The target is a PDZ domain-containing protein from Ostreococcus.

Target sequence: MSAAPRRAPDPPALRARARSTRHRDARCRAAVVRRTGEDEPTQTPGVVRRAFAVDLGGPTPAAVALAFPDATDAVCFELTRPLGVVFEQRLSGATTEIFVDEVVENGAAAKAGVERGDVLRLCTAVFEVSAPVDVTTWLNPPAKRKVKAYYECDAKPFDSVMDALASHGVQIDTPNGKEDVKFVGLVLQRARA

Starting binder: GERYLLVTTIEVDGRTYSLGAYFDENVTDEEIDETKAEVRRQVARRFPGKEPRIRFELAEEED

Predicted starting complex, target first:
């Protein structure tokens, strides 16, 4: 994977004034972006921006926003492996999209409510990261660590997305030490009936 | 419960970072602004000497 993924940095101890905890169900909820910076709404015809947060192993949820066609819903899942879904690639205008071709009966995706025809817009993936190399790091190479981060799937090669989905079979480095990755995060686009 | 999600996108040195903050239905605009200000301070501290671009998007959970 050569793309620069969105990653949750080691953020400062940022705390929101909220008492809620995210439910550990296989599903997470999408939220609709109503305001952008400086309180000016962004209006793009035919598109609504939706925000998601999935567990990336850090102290706070990482969030991302994506643009969706008005006639679609966004559904977000955190699934154990094996996912129980078969993805395929198809043309969509001048680009490609990856969609759910089959949902395995009684699998994780089926139980969570993934549906055939859902389009994969974003997933999680595990990446290896290190500090940038400079004179001091050349003499004392920084420790490499593995992190779970967002991977935007739009217009990506099918094999790259499949590699991202397959990358979770390792341990990641968290503030609590090395931990197994239990869930694969998925953000799917679903056509409205 | 959770009602709002503030999405912060930080772009610096060709990298993009995203983080979120949840708020319940009782949050005030002043409290959200205080959170944005704290994020700006922490980003400046984390990336000294850099010029990060910070965007905030406030999202509301649908009923």
């Amino acid at each position: 994977m050569s793309a620069a993924p969105r990653r949750a940095p080691d953020p400062p101890a940022l705390r929101a004034r909220a008492r809620s905890t995210r439910h550990r169900d296989a599903r997470c909820r999408a939220a609709v972006v109503r305001r952008t910076g400086e309180d000016e709404p962004t209006q793009t015809p035919g598109v609504v921006r939706r925000a998601f947060a999935v567990d990336l192993g850090g102290p706070t949820p990482a969030a991302v926003a994506l643009a969706f066609p008005d006639a679609t819903d966004a559904v977000c899942f955190e699934l154990t492996r094996p996912l129980g879904v078969v993805f395929e690639q198809r043309l969509s205008g001048a680009t490609t999209e990856i969609f759910v071709d089959e949902v395995v009966e009684n699998g994780a995706a089926a139980k969570a409510g993934v549906e055939r025809g859902d389009v994969l817009r974003l997933c999680t993936a595990v990446f290896e990261v290190s500090a940038p190399v400079d004179v001091t790091t050349w003499l004392n190479p920084p420790a490499k660590r593995k992190v779970k981060a967002y991977y935007e799937c739009d217009a990506k090669p099918f094999d790259s997305v499949m590699d991202a989905l397959a990358s979770h079979g390792v341990q990641i480095d968290t503030p609590n030490g090395k931990e197994d990755v239990k869930f694969v995060g998925l953000v799917l686009q679903r056509a409205r009936a | 419960g959770e009602r709002y999600l503030l999405v912060t996108t930080i772009e610096v040195d060709g990298r993009t970072y995203s983080l979120g903050a949840y708020f319940d239905e009782n949050v005030t605009d002043e409290e959200i602004d205080e959170t944005k200000a704290e994020v700006r301070r922490q980003v400046a501290r984390r990336f000294p000497g850099k010029e990060p671009r910070i965007r905030f998007e406030l999202a509301e959970e649908e009923d």

All structures and outcomes here are computed rather than measured, with each effect drawn from comparing predicted interfaces.

## Round 1: positions 18, 59 and 60

Consider tyrosine in place of the binder's Ser18, lysine in place of Ala59 and aspartate in place of Glu60, which together tend to worsen predicted binding. In the second strand, Ser18 hydrogen-bonds to the backbone of target Ala63. In the third, Ala59 rests against target Ala31 and Val33, while Glu60 pairs backbones with target Val32. The variant cannot be placed reliably, so the culprit is unclear. The starting design remains the running best.

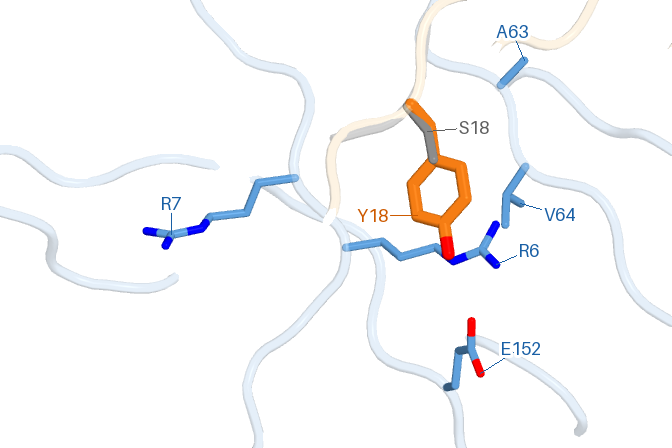
Tyrosine in place of Ser18, overlaid on the earlier binding position near target Ala63 and Val64, with the old side chain gray, the new one orange and target residues blue. The close-ups each come from a single predicted structure, whose polar contacts are dashed; the discussion ignores those that don't recur across predictions.

## Round 2: positions 22, 42 and 59

With phenylalanine in place of Tyr22, lysine in place of Gln42 and phenylalanine in place of Ala59, the binder may well bind about as before, by prediction. Phe22, in the second strand, keeps target Ala53 and Pro61 and adds Arg29. Lys42, in the helix, gives up target Pro12. Phe59 swaps its old partners for target Val32, Arg49, Arg50, Ala51 and Ala65, but the binder moves and its Phe56 loses a backbone hydrogen bond to target Gly37. Gains and losses may cancel, and nothing is kept.

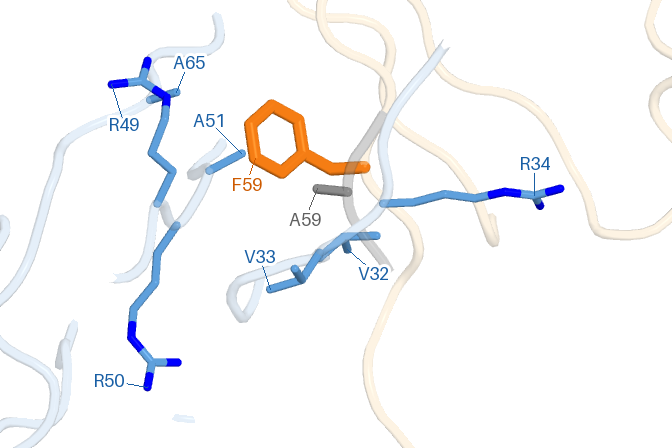
Phenylalanine in place of Ala59, with target Val32, Arg49, Arg50 and Ala51.

## Round 3: positions 19 and 61

Judged against the running best, glutamine in place of Leu19 plus phenylalanine in place of Glu61 confers greatly improved predicted binding. In the second strand, residue 19 switches from target Leu14 to Thr60. In the binder's tail, Phe61 replaces a salt bridge to target Arg29 with packing along Arg29, Ala30 and Ala31. A ring plausibly suits those alanines and the arginine's hydrocarbon stem, though the edits are not separated. Although binder Glu62 loses its salt bridge to target Arg50, this becomes the running best.

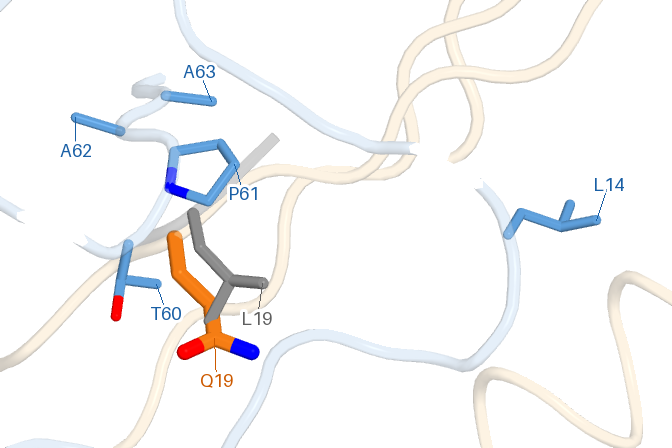
Glutamine in place of Leu19, with target Leu14 and Thr60.

## Round 4: positions 57 and 61

For the binder carrying methionine in place of Glu57 and isoleucine in place of Phe61, the predicted association is strongly disfavored relative to the running best. Glu57, in the third strand, lies against target Val33 and forms a salt bridge with Arg49. Methionine cannot supply that charge, and isoleucine lacks the flat ring that covers target Arg29 to Ala31. Either could matter, as no dependable complex emerges. Both are dropped.

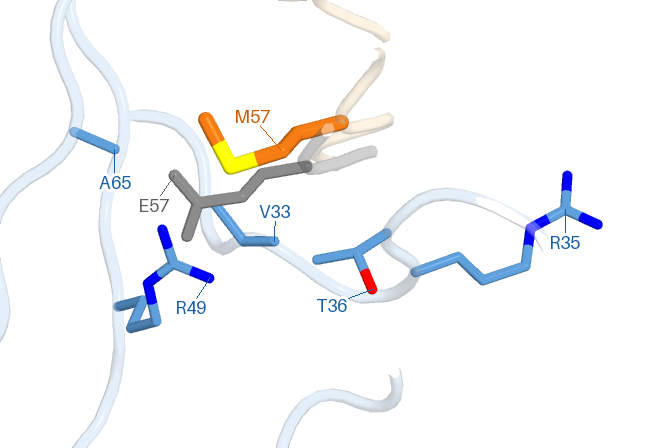
Methionine in place of Glu57, with target Val33 and Arg49.

## Round 5: positions 2, 57 and 58

Consider threonine in place of Glu2 and lysine in place of both Glu57 and Leu58, which tend to worsen predicted binding sharply. Glu2, at the binder's N-terminus, only grazes target Arg19 and Arg29. Leu58 pairs its backbone with target Arg34 and Arg35 and leans on the latter. Two lysines facing these arginines and target Arg49 could cause repulsion, but the modelled complex is too uncertain to show it. The running best stands.

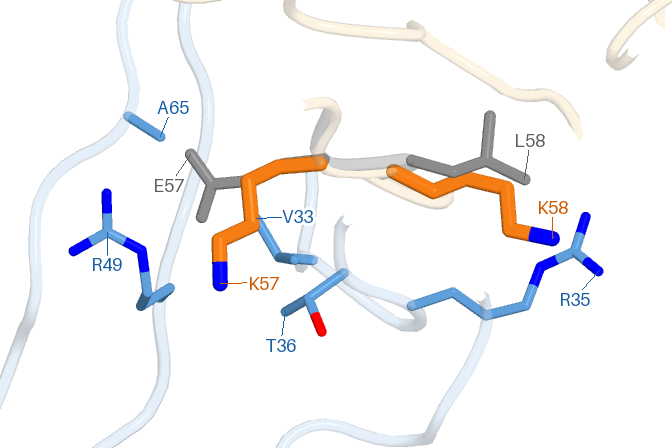
Lysine in place of Glu57 and Leu58, overlaid on the earlier binding position near target Arg35 and Arg49.

## Round 6: positions 42, 59 and 61

With leucine in place of Gln42, phenylalanine in place of Ala59 and glutamate in place of Phe61, the binder is expected to bind far less avidly. Leu42 trades a glancing touch on target Pro12 for Arg15. Phe59 again reaches target Arg50, Ala51 and Ala65 as the binder shifts. Glu61 restores the salt bridge to target Arg29 but abandons Ala30 and Ala31, and binder Asp29 and Lys36 lose their salt bridges to target Arg35 and Asp39. The variant is discarded, in an outcome consistent with the ring at 61 being useful.

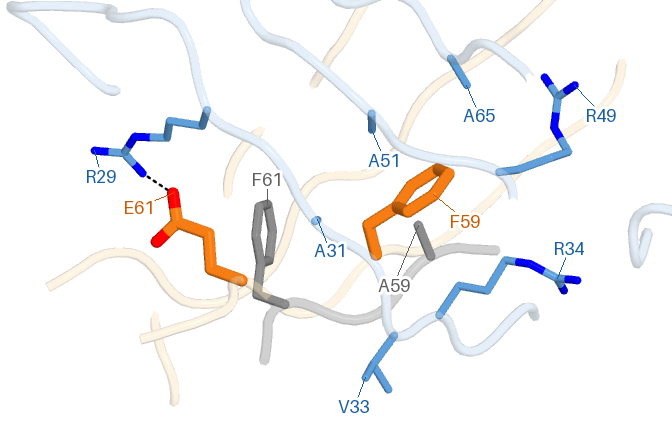
Phenylalanine in place of Ala59 and glutamate in place of Phe61, with target Arg29, Ala31 and Ala51.

## Round 7: positions 5, 46 and 57

Judged against the running best, phenylalanine in place of Leu5, lysine in place of Arg46 and aspartate in place of Glu57 confer greatly diminished predicted binding. Phe5, in the first strand, adds target Phe52 and Ala53 to Ala51 and Ala63. Lys46, in the helix, gains a hydrogen bond to the backbone of target Asp134, and Asp57 keeps the bridge to target Arg49. The binder is repositioned, but these contacts do not explain the decline. None of the edits is retained.

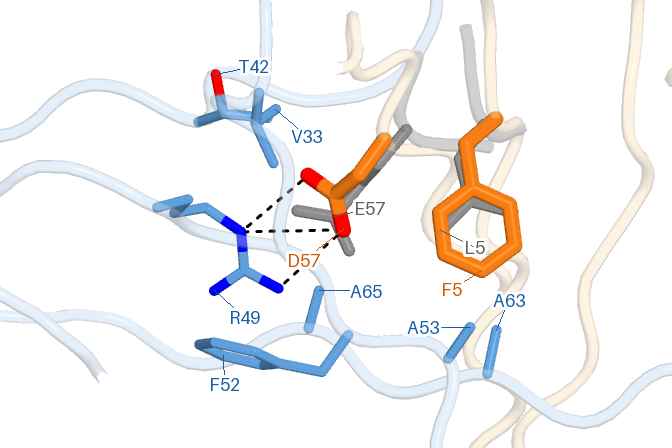
Phenylalanine in place of Leu5 and aspartate in place of Glu57, with target Arg49, Phe52 and Ala63.

## Round 8: positions 23 and 38

For the binder carrying valine in place of Phe23 and glutamine in place of Glu38, the predicted association is disfavored relative to the running best. Neither original residue, in the second strand and helix respectively, holds a lasting contact, and of the replacements only Val23 brushes the target, at Ala16. Binder Lys36 loses its salt bridge to target Asp39, so the effect may be indirect. The running best is unchanged.

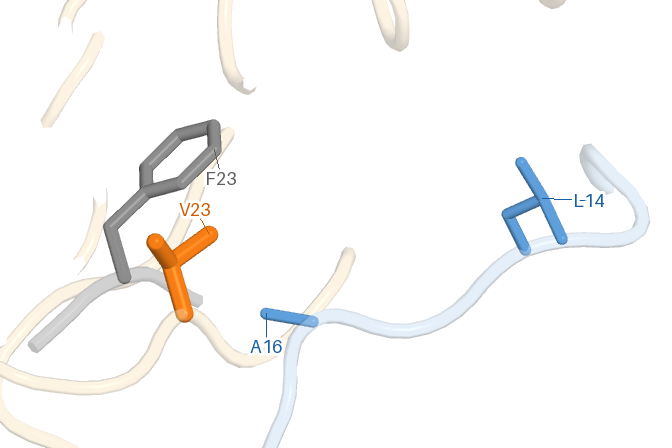
Valine in place of Phe23, with target Leu14 and Ala16.

## Round 9: positions 56 and 60

Consider serine in place of Phe56 and isoleucine in place of Glu60, which tend to weaken predicted binding. Both third-strand positions keep their backbone hydrogen bonds, to target Gly37 and Val32 respectively. However, Ile60 merely lies against target Arg34, where glutamate makes a salt bridge, and the binder shifts. The lost charge is a possible cause, as is poorer internal packing without Phe56. Neither edit goes forward.

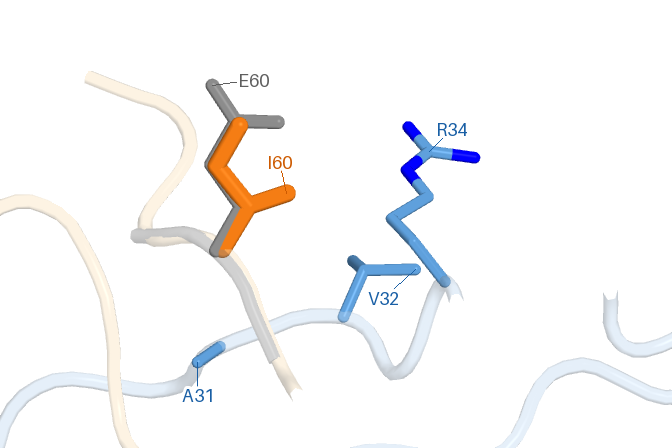
Isoleucine in place of Glu60, with target Val32 and Arg34.

## Round 10: positions 22, 35 and 43

With tryptophan in place of Tyr22, histidine in place of Thr35 and tyrosine in place of Val43, the binder is predicted to bind more avidly. Tyr22 by now contacts only target Arg19, whereas the broader Trp22 also covers Arg17, Ala53 and Pro61. In the helix, His35 newly meets target Pro12, while position 43 stays clear of the interface. As the binder resettles, its Leu5 gains target Phe52 and Ala53, and its Asp24 bridges to target Arg15. The extra packing may explain the gain, and all three edits enter the running best.

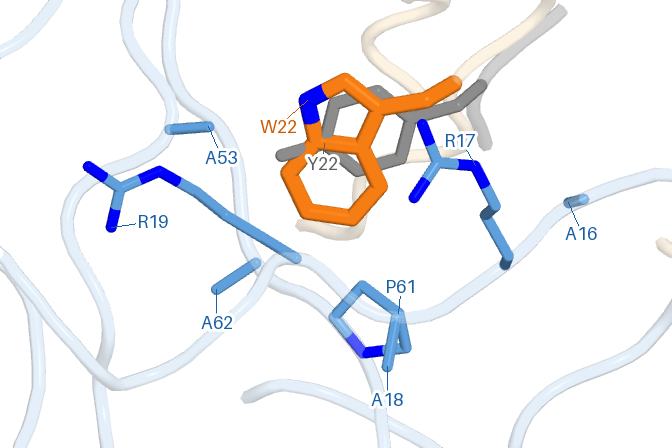
Tryptophan in place of Tyr22, with target Arg17, Arg19, Ala53 and Pro61.

## Round 11: positions 19, 27 and 57

Judged against the running best, methionine in place of Gln19, tryptophan in place of Val27 and methionine in place of Glu57 confer much weaker predicted binding. Gln19 sits against target Thr60, and Val27, in a loop, only skims target Arg15. As in round 4, Met57 removes the charge facing target Arg49 and no trustworthy arrangement results. That makes it a suspect, though it is never tested alone. The variant is set aside.

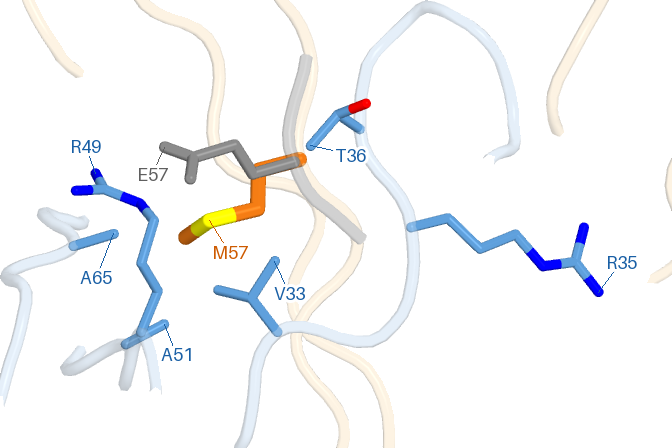
Methionine in place of Glu57, overlaid on the earlier binding position near target Val33 and Arg49.

## Round 12: positions 8 and 46

For the binder carrying serine in place of Thr8 and isoleucine in place of Arg46, the predicted association is favored over the running best. Position 8, in the first strand, has no consistent partner either way. Arg46 has none either, but Ile46 nestles against target Pro132, Val133 and Asp134, a partly nonpolar loop that plausibly suits a branched hydrocarbon. The binder shifts, bringing its Ser18 to target Tyr150 and its Arg45 to target Thr136. Despite losing contacts with target Arg15, Arg17 and Arg34, this becomes the running best.

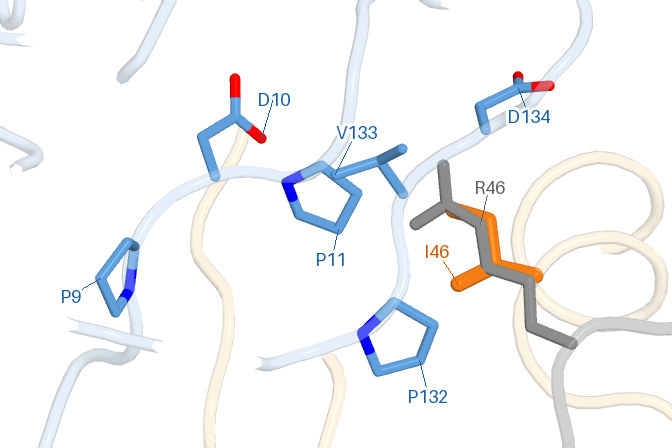
Isoleucine in place of Arg46, with target Pro132, Val133 and Asp134.

## Round 13: positions 42, 43 and 57

Consider methionine in place of Gln42, phenylalanine in place of Tyr43 and proline in place of Glu57, which tend to worsen predicted binding greatly. The helix positions contribute little directly, with Gln42 just grazing target Thr60 and Asp134. Proline removes the charge facing target Arg49 and is a poor fit for the middle of a strand. That may be why no convincing complex forms. Nothing is carried forward.

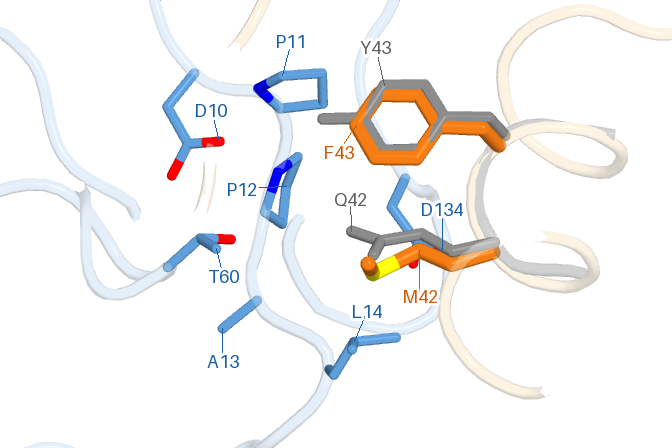
Methionine in place of Gln42 and phenylalanine in place of Tyr43, overlaid on the earlier binding position near target Thr60 and Asp134.

## Round 14: positions 1 and 34

With serine in place of Gly1 and arginine in place of Glu34, the binder is expected to bind much as before. Neither the N-terminal residue nor this helix position engages the target steadily, before or after, which probably explains why even a charge reversal is tolerated. The running best stays.

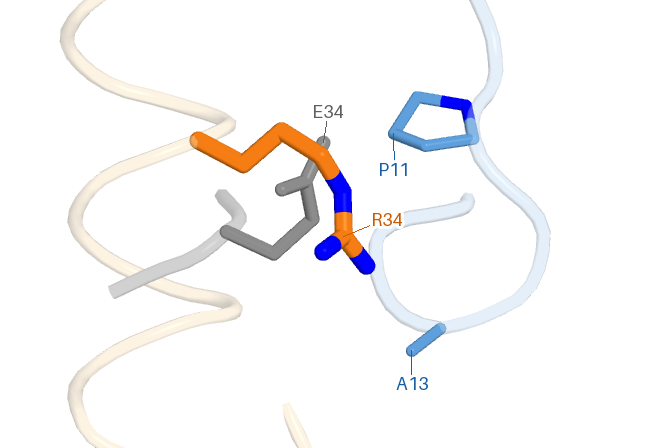
Arginine in place of Glu34, with target Pro11 and Ala13.

## Round 15: positions 22 and 43

Judged against the running best, methionine in place of both Trp22 and Tyr43 confers greatly diminished predicted binding. Trp22 lies on target Ala53 and Pro61, whereas Met22 only brushes target Arg7 and Ala53. Position 43 still has no partner. The binder moves, and its Arg15, Ser18 and Arg45 lose their contacts with target Ala131, Tyr150 and Asp134, respectively. A flexible chain may not seat the binder as a ring does, though Met43 could contribute. Both edits are dropped.

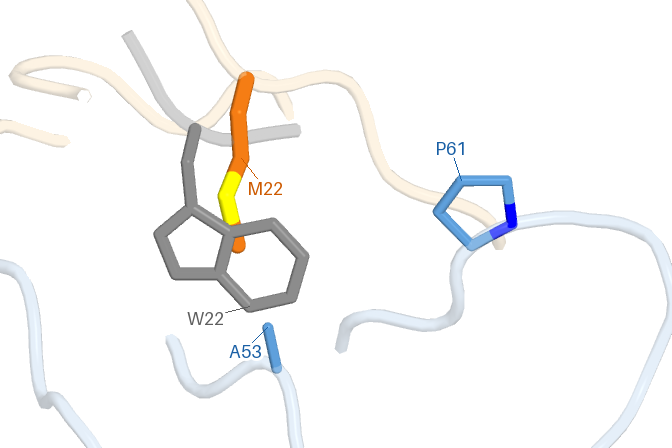
Methionine in place of Trp22, with target Ala53 and Pro61.

## Round 16: positions 16 and 59

For the binder carrying valine in place of Thr16 and arginine in place of Ala59, the predicted association is strongly disfavored relative to the running best. Thr16, in the second strand, has no stable contact here. Arginine puts a long positive chain where alanine fits against target Ala31 and Val33. As with lysine in round 1, the binder cannot be placed reliably, perhaps because of nearby target arginines. The variant is not kept.

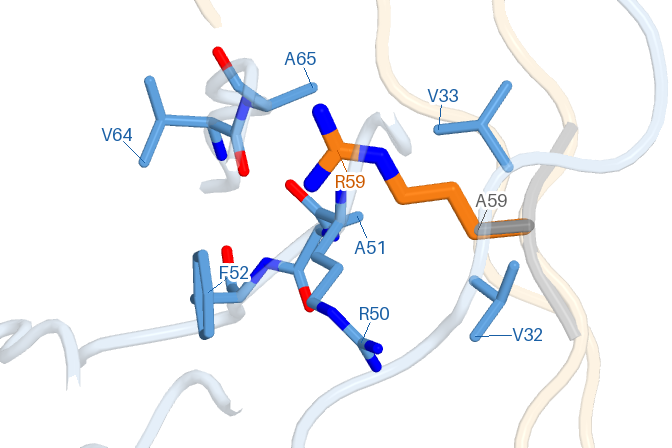
Arginine in place of Ala59, overlaid on the earlier binding position near target Val33 and Arg50.

## What the predictions favor

The overall best design comes from round 12 and carries Ser8, Gln19, Trp22, His35, Tyr43, Ile46 and Phe61. Its interface is modelled with confidence, and its predicted binding is far better than that of the starting design.

Final binder: GERYLLVSTIEVDGRTYSQGAWFDENVTDEEIDEHKAEVRRQYARIFPGKEPRIRFELAEFED

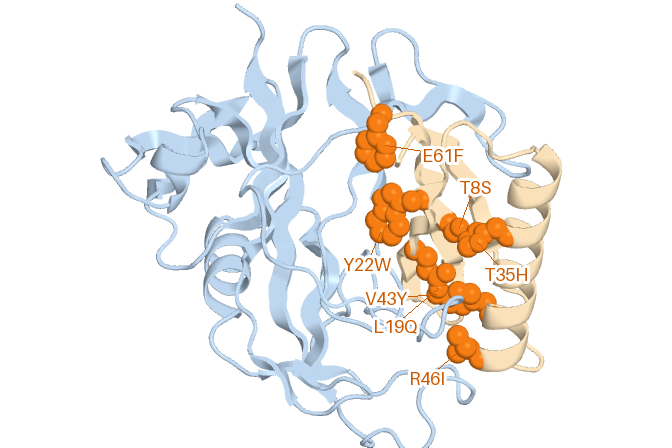
The whole final complex, with the target pale blue, the binder pale orange and side chains that differ from the start as orange spheres.

The predictions favor a binder strand, residues 56 to 60, that pairs backbones with the target between Val32 and Gly37. This region is rich in arginine and appears to want acidic partners: binder Glu57 for target Arg49, Glu60 for Arg34, Glu62 for Arg50 and Asp29 for Arg35. Alanine at binder position 59 fits against target Ala31 and Val33.

Around that strand, they favor nonpolar packing. Binder Phe61 covers target Arg29 to Ala31, Trp22 covers Ala53 and Pro61, and Ile46 meets the loop at Pro132. Binder Leu5 and Val7 lie on the patch around target Ala51 and Ala63, while the polar Gln19 sits against target Thr60.

Since edits always come in groups, the cautions are inferences. The predictions argue against positive charge at binder positions 57 to 59, against giving up the rings at 22 and 61, and against replacing Glu57, since every variant that does so fares far worse, even the one with aspartate.